# Changing an antibody's interface with a Leptolyngbyales monooxygenase

The binder covers a surface of the antibiotic biosynthesis monooxygenase from Leptolyngbyales that comprises a helical face bearing leucines and lysines, a proline-rich loop and part of a strand. The binder is an antibody Fv, a pair of heavy and light variable domains. All structures and binding effects here are computed rather than measured, and they may be mistaken.

Target sequence: MTDFNDCLNHRIAQVAIGEFHAGTFAEAKRLYDEAVSTYGEGFKEAYLLQEQGTDKGISVILWDSEDSMKANVNDAYKSILKKLLPLFVSPPSLRTYEVVSEVRASEAEESQAEASKV

Starting binder: VH: QVQLQQSGPRLVRPSQTLSLTCAISGDSVDDVFIFWSWIRQSPSRGLEWLGRTYRLREIQNDYAVSVKSRITVNPDTSRNQFTLQLNSVTPEDTALYYCARRYLFPWDSDDEDLFYWGQGTLVTVSS VL: QSALTQPASVSGSPGQSITISCTGTSSDVENFDGINWYQQHPDKAPKVLLYEVSKRPSGVSSRFSGSKSGNTASLTISGLQAEDQADYHCSSTPGSTRTVFGGGTKLTVL

Modelled complex:
């Protein structure tokens, strides 16, 4: 087992997919950033993606564990979600995934450097 | 604690409108996290989802295809309740009717009542 | 006819484990994780046991577990107890716009 695989054991990704009402993506982003700012222990990183030229968005949030993700659902977070959810044209989808592979640029560069020494 | 209290007539004549009310305590019908649903149960069809109402920016409704032409579900924020109206009933609409509450995102593990059902109302459709 | 197929009945003795299956289409089961399980005692409303295939609400015993493989979701009850005797229903909410139910399974504790 490489250290890379040990680092990824038990990590999860929460993925939300949805579409916002026209003209509301900037407000959605502000509320998303505010919600992420409430996260504490177990939070790793978050990405809010926008399909270029549309109001469609994807959120990917990485967590150490499902337990840590659930522990971050508190009153402050819920208060912000009450403002964010009405911006969607329909209920967004939300799914949780186990992270089974992650390759970082620094690890890719180290692997290439090691191979060139051969 | 969330509680759902159902009310309405238990006998309805064929061709009339079946009308039921689900009163909510411990939560708001206008809560943007919650789907408010009607489900019925009969020996011949088992459990059957009829439809729901929920709020995002506006009130939204989704109805089962089998009843879509006859059903209306309406929230009432002033009374904190929601209603079922089913038009043009036949004896095949005889069933035990439930209202139910479901979170929009069931990943919220701190809420013991993620899927809470009312007590049920047996409605008989006959002459 | 139910969109999800469950066995009409299952039985087991106290202390044993039993499994109830729920089989549907790829869109209702295999490719969708919004599979729920409900317990219903006689003359009572259904009560949720599991959501999203395997997640337990607070207050539900760890004796209840869930899984999914292909087009079949499964509810497993370990350490069977007399009070587990009830009807069990599965449901799926594909696309969040409709809900379908299984036909139900009557569990008898011998």
């Amino acid at each position: 087992m490489t250290d890379f695989n040990d680092c990824l054991n038990h990590r999860i990704a929460q993925v939300a997919i949805g579409e916002f009402h026209a003209g509301t993506f900037a407000e959605a982003k502000r509320l998303y950033d505010e919600a992420v700012s409430t996260y504490g222990e177990g939070f790793k990183e978050a990405y809010l993606l926008q399909e270029q030229g549309t109001d469609k968005g994807i959120s990917v949030i990485l967590w150490d564990s499902e337990d840590s993700m659930k522990a971050n659902v508190n009153d402050a977070y819920k208060s912000i979600l009450k403002k964010l959810l009405p911006l969607f044209v329909s209920p967004p989808s939300l799914r949780t995934y186990e992270v089974v592979s992650e390759v970082r640029a620094s690890e890719a560069e180290e692997s290439q450097a090691e191979a060139s020494k051969v | 604690q969330v509680q759902l209290q159902q009310s309405g007539p238990r006998l309805v004549r064929p061709s009339q409108t079946l009308s039921l009310t689900c009163a909510i305590s411990g939560d708001s019908v206008d809560d943007v996290f919650i789907f408010w649903s009607w489900i019925r149960q009969s020996p011949s069809r088992g459990l059957e989802w009829l439809g729901r109402t929920y709020r995002l920016r506006e009130i939204q409704n989704d109805y089962a295809v089998s009843v879509k032409s006859r059903i209306t579900v309406n929230p009432d924020t002033s009374r904190n309740q929601f209603t079922l109206q089913l038009n043009s009933v036949t004896p095949e609409d005889t069933a035990l009717y439930y209202c139910a509450r479901r979170y929009l995102f069931p990943w919220d593990s701190d809420d013991e009542d993620l899927f809470y059902w009312g007590q049920g109302t047996l409605v008989t459709v006959s002459s | 006819q139910s969109a999800l197929t469950q066995p009409a009945s299952v039985s087991g003795s106290p202390g044993q484990s039993i499994t109830i299956s729920c089989t549907g289409t790829s869109s209702d089961v295999e490719n969708f994780d919004g599979i729920n399980w409900y317990q219903q005692h006689p003359d009572k409303a259904p009560k949720v046991l599991l959501y999203e295939v395997s997640k337990r609400p607070s207050g539900v015993s760890s004796r209840f577990s869930g899984s999914k493989s292909g087009n079949t979701a499964s509810l497993t009850i370990s350490g069977l107890q007399a009070e587990d005797q009830a009807d069990y229903h599965c449901s799926s909410t594909p696309g969040s716009t409709r809900t379908v139910f299984g036909g139900g399974t009557k569990l008898t504790v011998l």

Binder residues carry the prefix H: or L: for the heavy or light chain, and residues without a prefix belong to the target. Numbering runs sequentially along each chain and follows no antibody scheme. Each mutant is made from, and compared with, the best design so far, called the template.

## H:Leu104 to Met and H:Trp107 to Leu

Both positions lie in CDR-H3. H:Leu104 rests against Leu85 and Pro91, while H:Trp107 touches Leu94 on the strand. Together, the changes likely favor complex formation, and this mutant becomes the template.

H:Met104 keeps only the Pro91 contact, and H:Leu107 meets Leu81 on the helix. A flexible methionine and a smaller leucine may fit this nonpolar patch more comfortably, although neither can be credited alone.

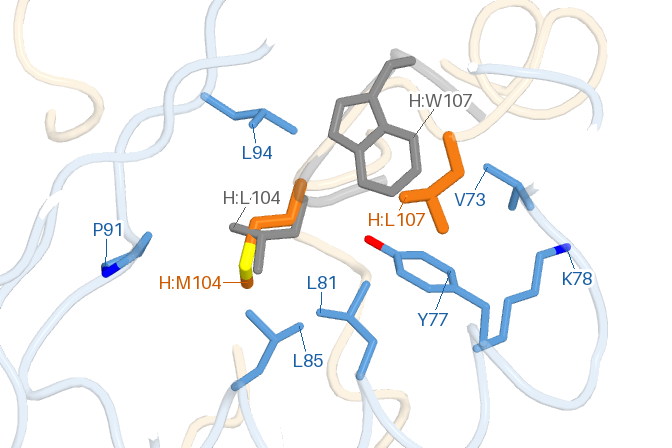
H:Leu104 to Met and H:Trp107 to Leu near Leu81, Leu85, Pro91 and Leu94, with old side chains gray, new ones orange and target residues blue. Here and below, any dashes link polar atoms that lie close in one sampled model; only those that persist from model to model count as bonds in the text.

## H:Phe33 to Trp and H:Arg57 to Tyr

H:Phe33 in CDR-H1 lies across Lys78, Leu81, Lys82 and Leu85, and H:Arg57 in CDR-H2 touches His21 and Pro86. With both changes on the binder, predicted affinity falls far below that of the template.

The new residues keep these partners, H:Tyr57 forms backbone hydrogen bonds with Pro86 and Phe88, and H:Val32 reaches Pro86. The contacts do not explain the loss, though the bulky rings may introduce strain.

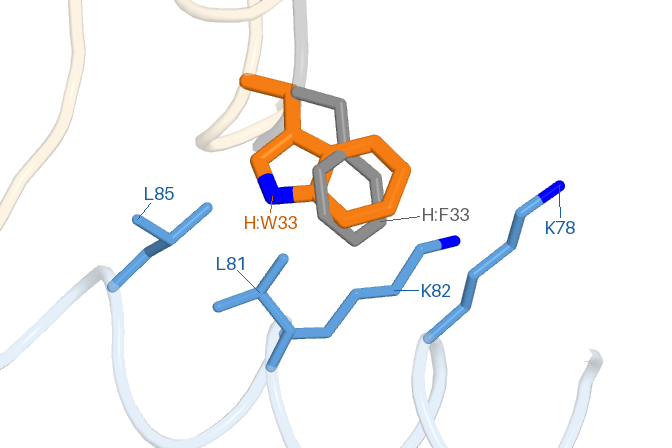
H:Phe33 to Trp beside Lys78, Leu81, Lys82 and Leu85.

## H:Arg52 to Trp and H:Met104 to Ser

H:Arg52 in CDR-H2 has no lasting contact with the target, whereas H:Met104 sits against Pro91. In this mutant, the binder's hold is predicted to be much weaker.

No reliable bound structure emerges. Serine may be too short and polar to cover the proline, or tryptophan may disturb the antibody's loops.

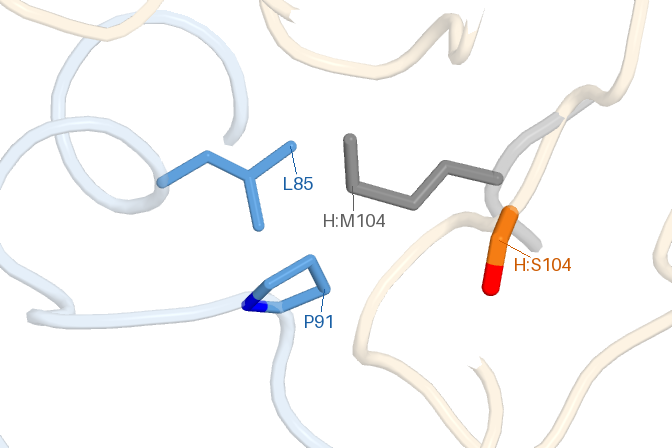
H:Met104 to Ser near Leu85 and Pro91, with the mutant laid onto the template's pose.

## H:Leu56 to Tyr

H:Leu56 in CDR-H2 nestles against Ser90 and Pro91 of the target loop. The complex with tyrosine here is likely far looser than with the template.

The mutant cannot be placed on the target with confidence. Because this is a single change, it suggests that a site suited to a compact aliphatic group accommodates a long, rigid phenol poorly.

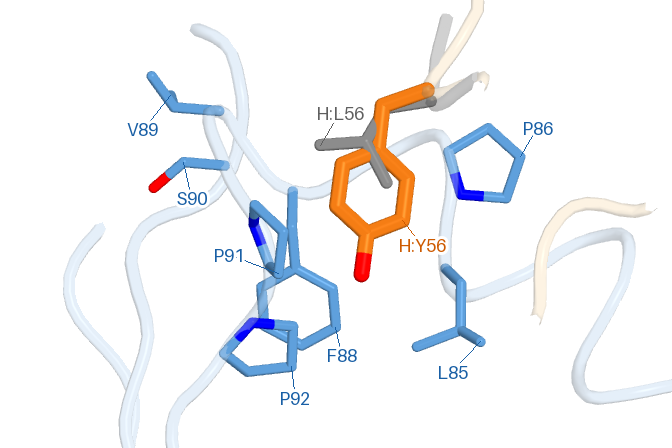
H:Leu56 to Tyr beside Leu85, Pro86 and the loop from Phe88 to Pro92.

## H:Phe33 to Val and H:Arg57 to Glu

The H:Phe33 ring spans the helical leucines and lysines, and H:Arg57 lies against His21 and Pro86. Introducing valine and glutamate lowers the predicted affinity.

H:Val33 retains Leu81 and Leu85 but loses Lys78 and Lys82. H:Glu57 hydrogen-bonds to His21 but leaves Pro86, and H:Asp31 gains a salt bridge with Lys82. The new polar interactions apparently fail to repay the lost packing.

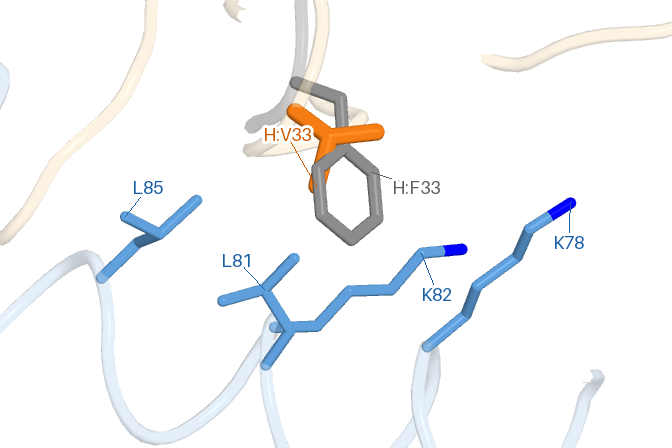
H:Phe33 to Val beside Lys78, Leu81, Lys82 and Leu85.

## H:Leu56 to Trp and H:Phe105 to Tyr

H:Leu56 touches Ser90 and Pro91, while H:Phe105 in CDR-H3 sits among Leu85, Pro92 and Leu94. These changes likely disfavor complex formation strongly.

H:Trp56 spreads onto Leu85, Pro86 and Pro92 and hydrogen-bonds to the Phe88 backbone. H:Tyr105 keeps its neighbors and adds a hydrogen bond to the Pro92 backbone. The added contacts do not account for the result; crowding or the cost of burying polar groups may outweigh them.

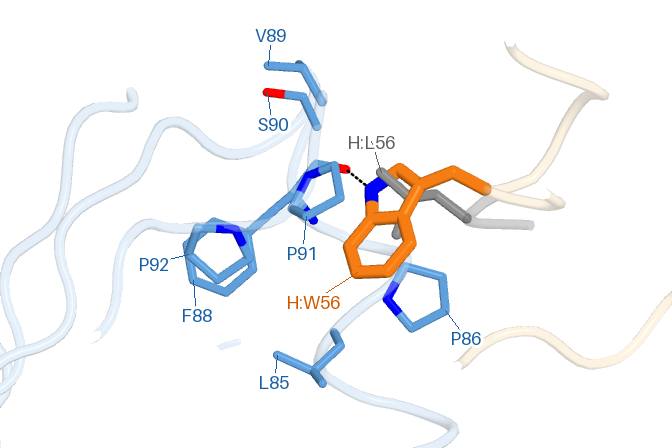
H:Leu56 to Trp with Leu85, Pro86 and the loop from Phe88 to Pro92.

## H:Phe35 to Leu

H:Phe35 in CDR-H1 is among the side chains surrounding Pro91. With leucine in its place, computed affinity roughly matches that of the template, which is retained.

H:Leu35 makes no persistent target contact, while H:Val32 picks up Pro86. Either the ring contributes little or the new contact compensates for it.

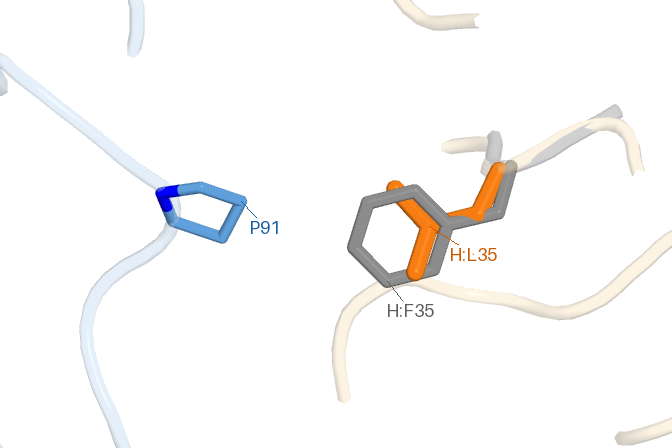
H:Phe35 to Leu near Pro91.

## L:Asp33 to Glu

L:Asp33 in CDR-L1 forms a salt bridge with Arg95 in the starting design but only grazes it in the template. In the glutamate mutant, the modelled hold is essentially unchanged, and aspartate stays.

Despite its extra reach, L:Glu33 finds no stable partner, so the longer acid seems to add nothing.

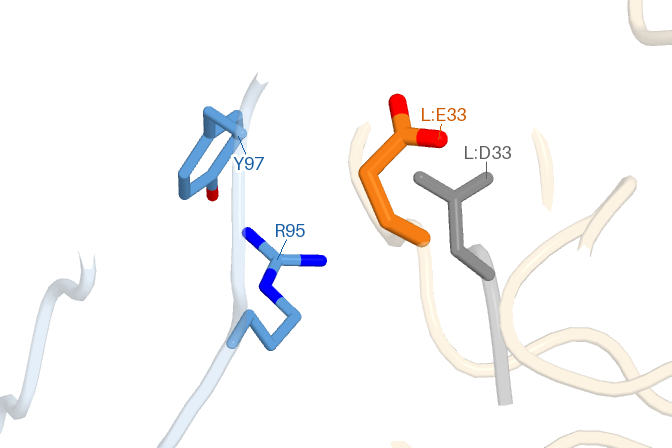
L:Asp33 to Glu near Arg95 and Tyr97.

## H:Glu112 to Lys and L:Asp33 to Gln

H:Glu112 in CDR-H3 has no regular target partner, and L:Asp33 brushes Arg95. Expected affinity after these changes is about the same, and neither is kept.

H:Lys112 remains unengaged, and L:Gln33 meets Arg95 just as faintly. Both charges probably lie too far toward the margin to contribute much attraction.

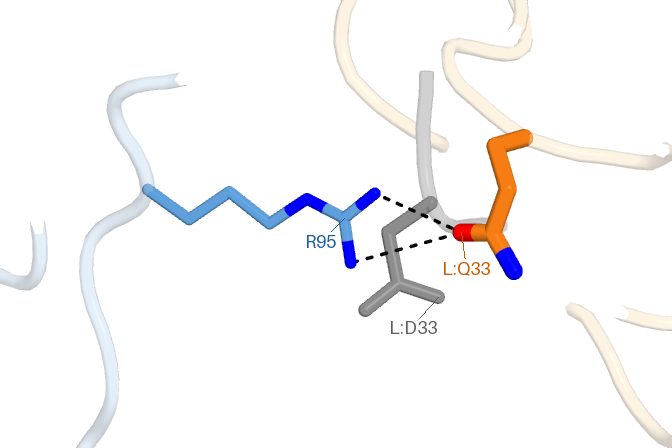
L:Asp33 to Gln near Arg95, with the template laid onto the mutant's pose.

## H:Asp108 to Ser

H:Asp108 in CDR-H3 forms a salt bridge with Lys78. The complex bearing serine is likely about as tight as before, so the template stands.

H:Ser108 gives up the bridge and merely skims Lys70. Surface ion pairs often yield little net energy because water competes for both charges, which may be the case here.

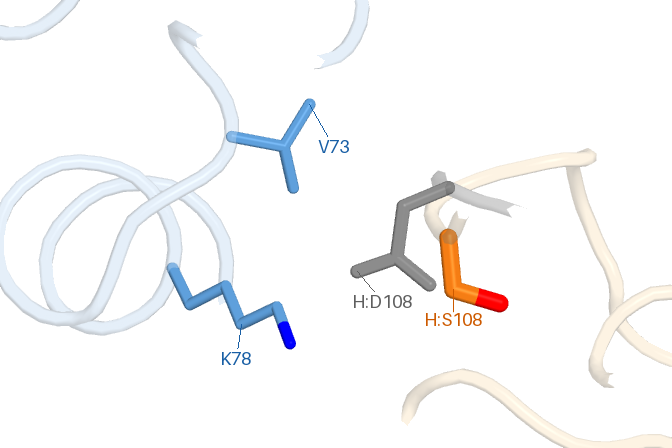
H:Asp108 to Ser near Val73 and Lys78.

## H:Leu56 to His

H:Leu56 presents a nonpolar surface to Ser90 and Pro91. Introducing histidine sharply lowers the predicted affinity.

The binder shifts, H:His56 makes only glancing contact with Val89, Ser90 and Pro91, and the bridge from H:Asp108 to Lys78 breaks. Histidine is smaller than tyrosine, so a flat shape or polarity may matter here as well as bulk.

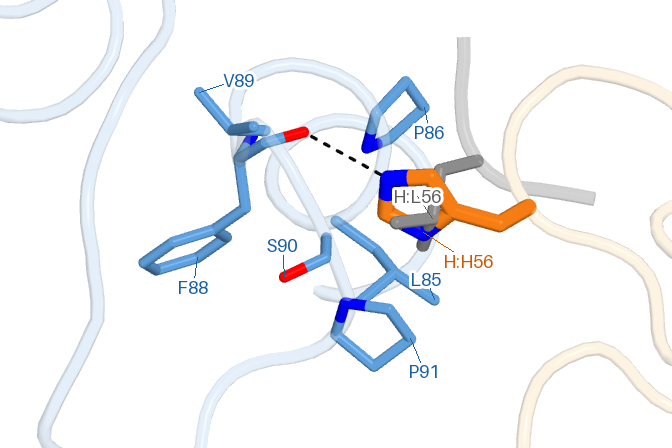
H:Leu56 to His beside Leu85, Pro86 and the loop from Phe88 to Pro91.

## L:Asp33 to Asn

This change replaces an acid in marginal contact with Arg95 by an amide of similar size. It likely favors complex formation, and the mutant becomes the template, which also carries H:Met104 and H:Leu107.

L:Asn33 has no sustained target contact, but H:Gln60 gains a hydrogen bond to the Val89 backbone. Local contacts do not explain the gain. Since the glutamate and glutamine mutants make no clear difference, a residue both short and neutral may help indirectly, perhaps through loop conformation.

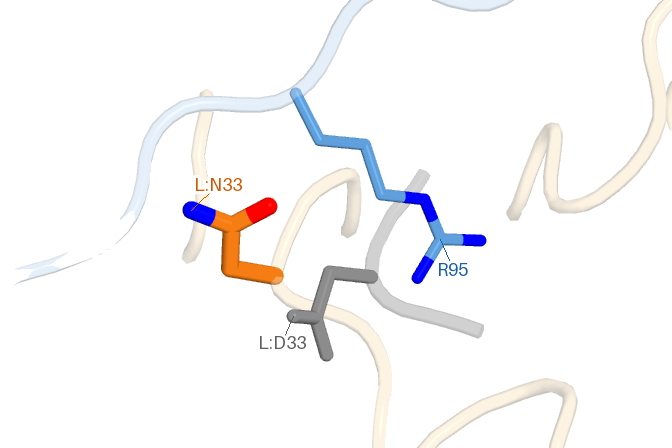
L:Asp33 to Asn near Arg95.

## H:Arg102 to Ala and H:Met104 to Val

Within CDR-H3, H:Arg102 does not consistently touch the target, while H:Met104 rests on Pro91. With both changes, computed affinity is greatly decreased relative to the template.

H:Ala102 also lacks a partner, and H:Val104 hardly reaches Pro91, although L:Asn31 gains a backbone hydrogen bond to Arg95. Poorer cover of the proline, lost support for the loop, or both could be responsible.

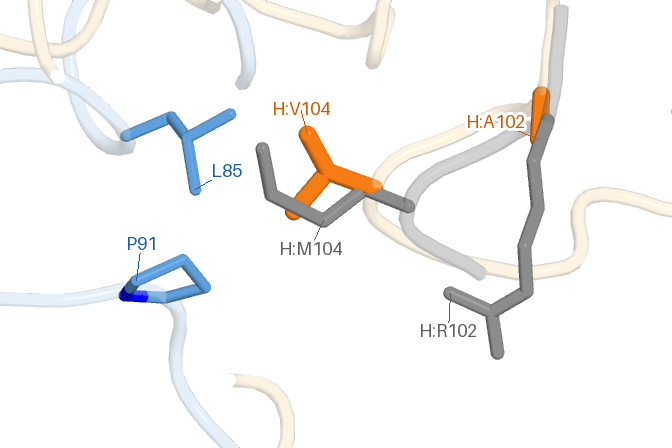
H:Arg102 to Ala and H:Met104 to Val, shown with Leu85 and Pro91.

## H:Tyr54 to Gln and H:Arg57 to Gln

In CDR-H2, H:Tyr54 lies against Pro91. H:Arg57 touches and hydrogen-bonds to His21, and its backbone bonds to that of Pro86. Predicted affinity after the two changes is reduced.

H:Gln54 scarcely meets Pro91, and H:Gln57 loses the His21 hydrogen bond while keeping its other contacts. H:Val32 gains Leu85 and Pro86, and H:Leu56 gains Pro86. Aromatic rings pair well with proline, so the missing tyrosine is a plausible cause, as is the missing hydrogen bond.

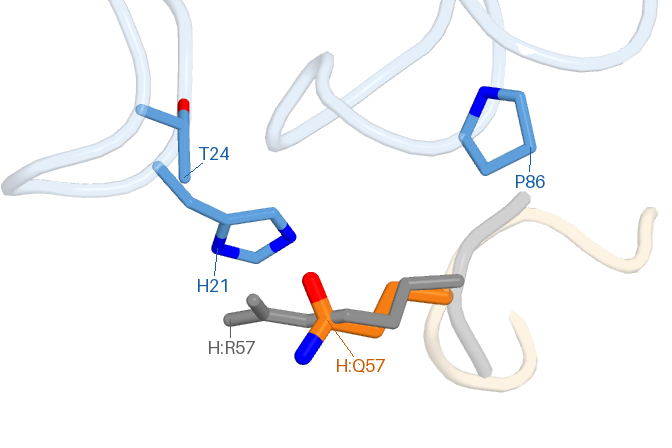
H:Arg57 to Gln near His21, Thr24 and Pro86.

## H:Phe105 to Val and L:Pro94 to Lys

H:Phe105 contacts Leu85, Pro92 and Leu94, while L:Pro94 in CDR-L3 has no settled target contact. The mutant complex is likely no tighter or looser than the template's, and the changes are not carried forward.

H:Val105 keeps only Leu85, and L:Lys94 stays unengaged. The neighboring H:Pro106 now touches Leu94 and may partly stand in for the ring.

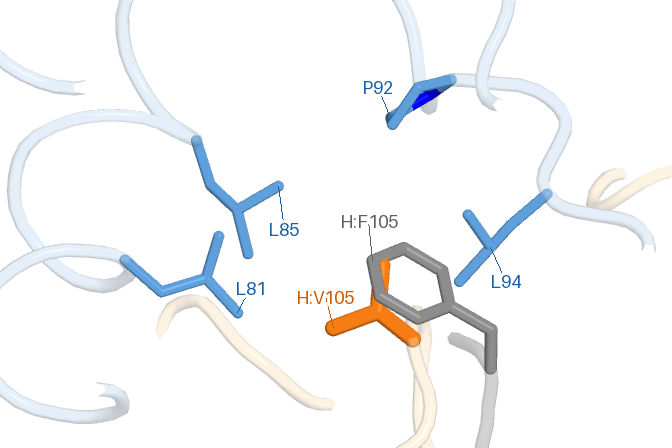
H:Phe105 to Val among Leu81, Leu85, Pro92 and Leu94.

## H:Leu56 to Phe and H:Arg57 to Met

H:Leu56 adjoins Ser90 and Pro91, and H:Arg57 bonds to His21 and the Pro86 backbone. Introducing this pair greatly lowers the expected affinity.

The bound arrangement is too uncertain to assign contacts. The result fits the other ring substitutions at H:Leu56, but methionine's lack of a side-chain hydrogen-bond donor could also contribute.

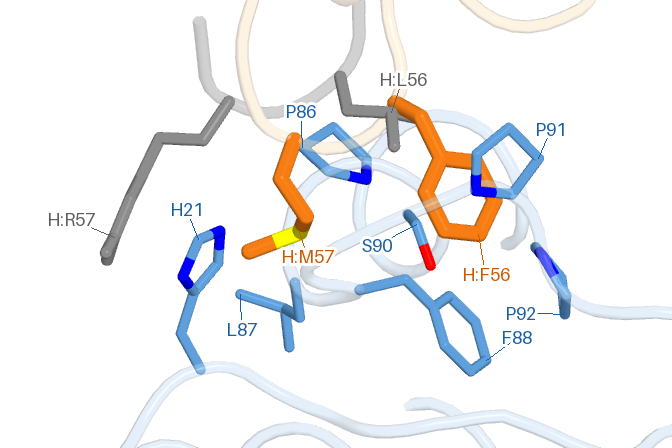
H:Leu56 to Phe and H:Arg57 to Met near His21, Pro86, Ser90 and Pro91, with the mutant laid onto the template's pose.

## H:Met104 to Val

H:Met104, which touches Pro91, is now changed with H:Arg102 left in place. Valine likely disfavors complex formation by a wide margin.

H:Val104 loses regular contact with the target, while H:Phe105 gains Leu81 and L:Asn31 gains a backbone hydrogen bond to Arg95. Valine alone thus suffices for a large predicted loss. Leucine and methionine both reach Pro91, which suggests that this position needs length as well as nonpolar character.

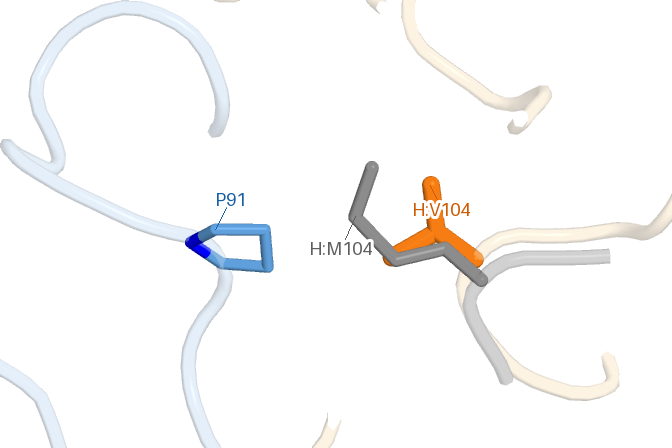
H:Met104 to Val near Pro91.

## The design with H:Leu104 to Met, H:Trp107 to Leu and L:Asp33 to Asn

The best design overall carries these three changes. It is predicted to bind far better than the starting antibody, and its interface is modelled with confidence.

Final binder: VH: QVQLQQSGPRLVRPSQTLSLTCAISGDSVDDVFIFWSWIRQSPSRGLEWLGRTYRLREIQNDYAVSVKSRITVNPDTSRNQFTLQLNSVTPEDTALYYCARRYMFPLDSDDEDLFYWGQGTLVTVSS VL: QSALTQPASVSGSPGQSITISCTGTSSDVENFNGINWYQQHPDKAPKVLLYEVSKRPSGVSSRFSGSKSGNTASLTISGLQAEDQADYHCSSTPGSTRTVFGGGTKLTVL

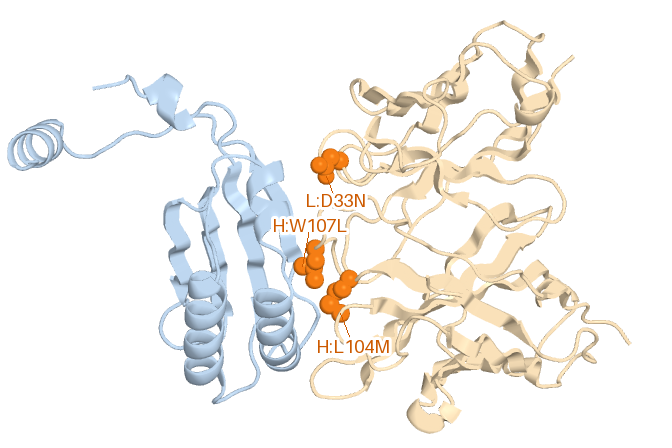
The whole final complex, with the target pale blue, the binder pale orange, and H:Met104, H:Leu107 and L:Asn33 as orange spheres.

## What this target wants from a binder

The predictions favor a close nonpolar fit around Pro91. The clearest preferences are for a compact aliphatic leucine at H:56 and a long nonpolar side chain such as methionine at H:104. On the helix, H:Phe33 covers Leu81, Lys82 and Leu85, with H:Leu107 beside Leu81. The predictions also favor keeping that phenylalanine, the H:Tyr54 ring on Pro91 and the H:Arg57 hydrogen bond to His21, although this evidence comes only from paired changes. At the margin, they prefer a short, neutral asparagine at L:33.

The replacements tried for H:Phe35, H:Phe105 and H:Asp108 appear tolerated. The changes to avoid are rings at H:56 and short side chains at H:104. Extra hydrogen bonds or salt bridges do not rescue predicted affinity in mutants that disturb the fit against the proline loop and its neighboring helix.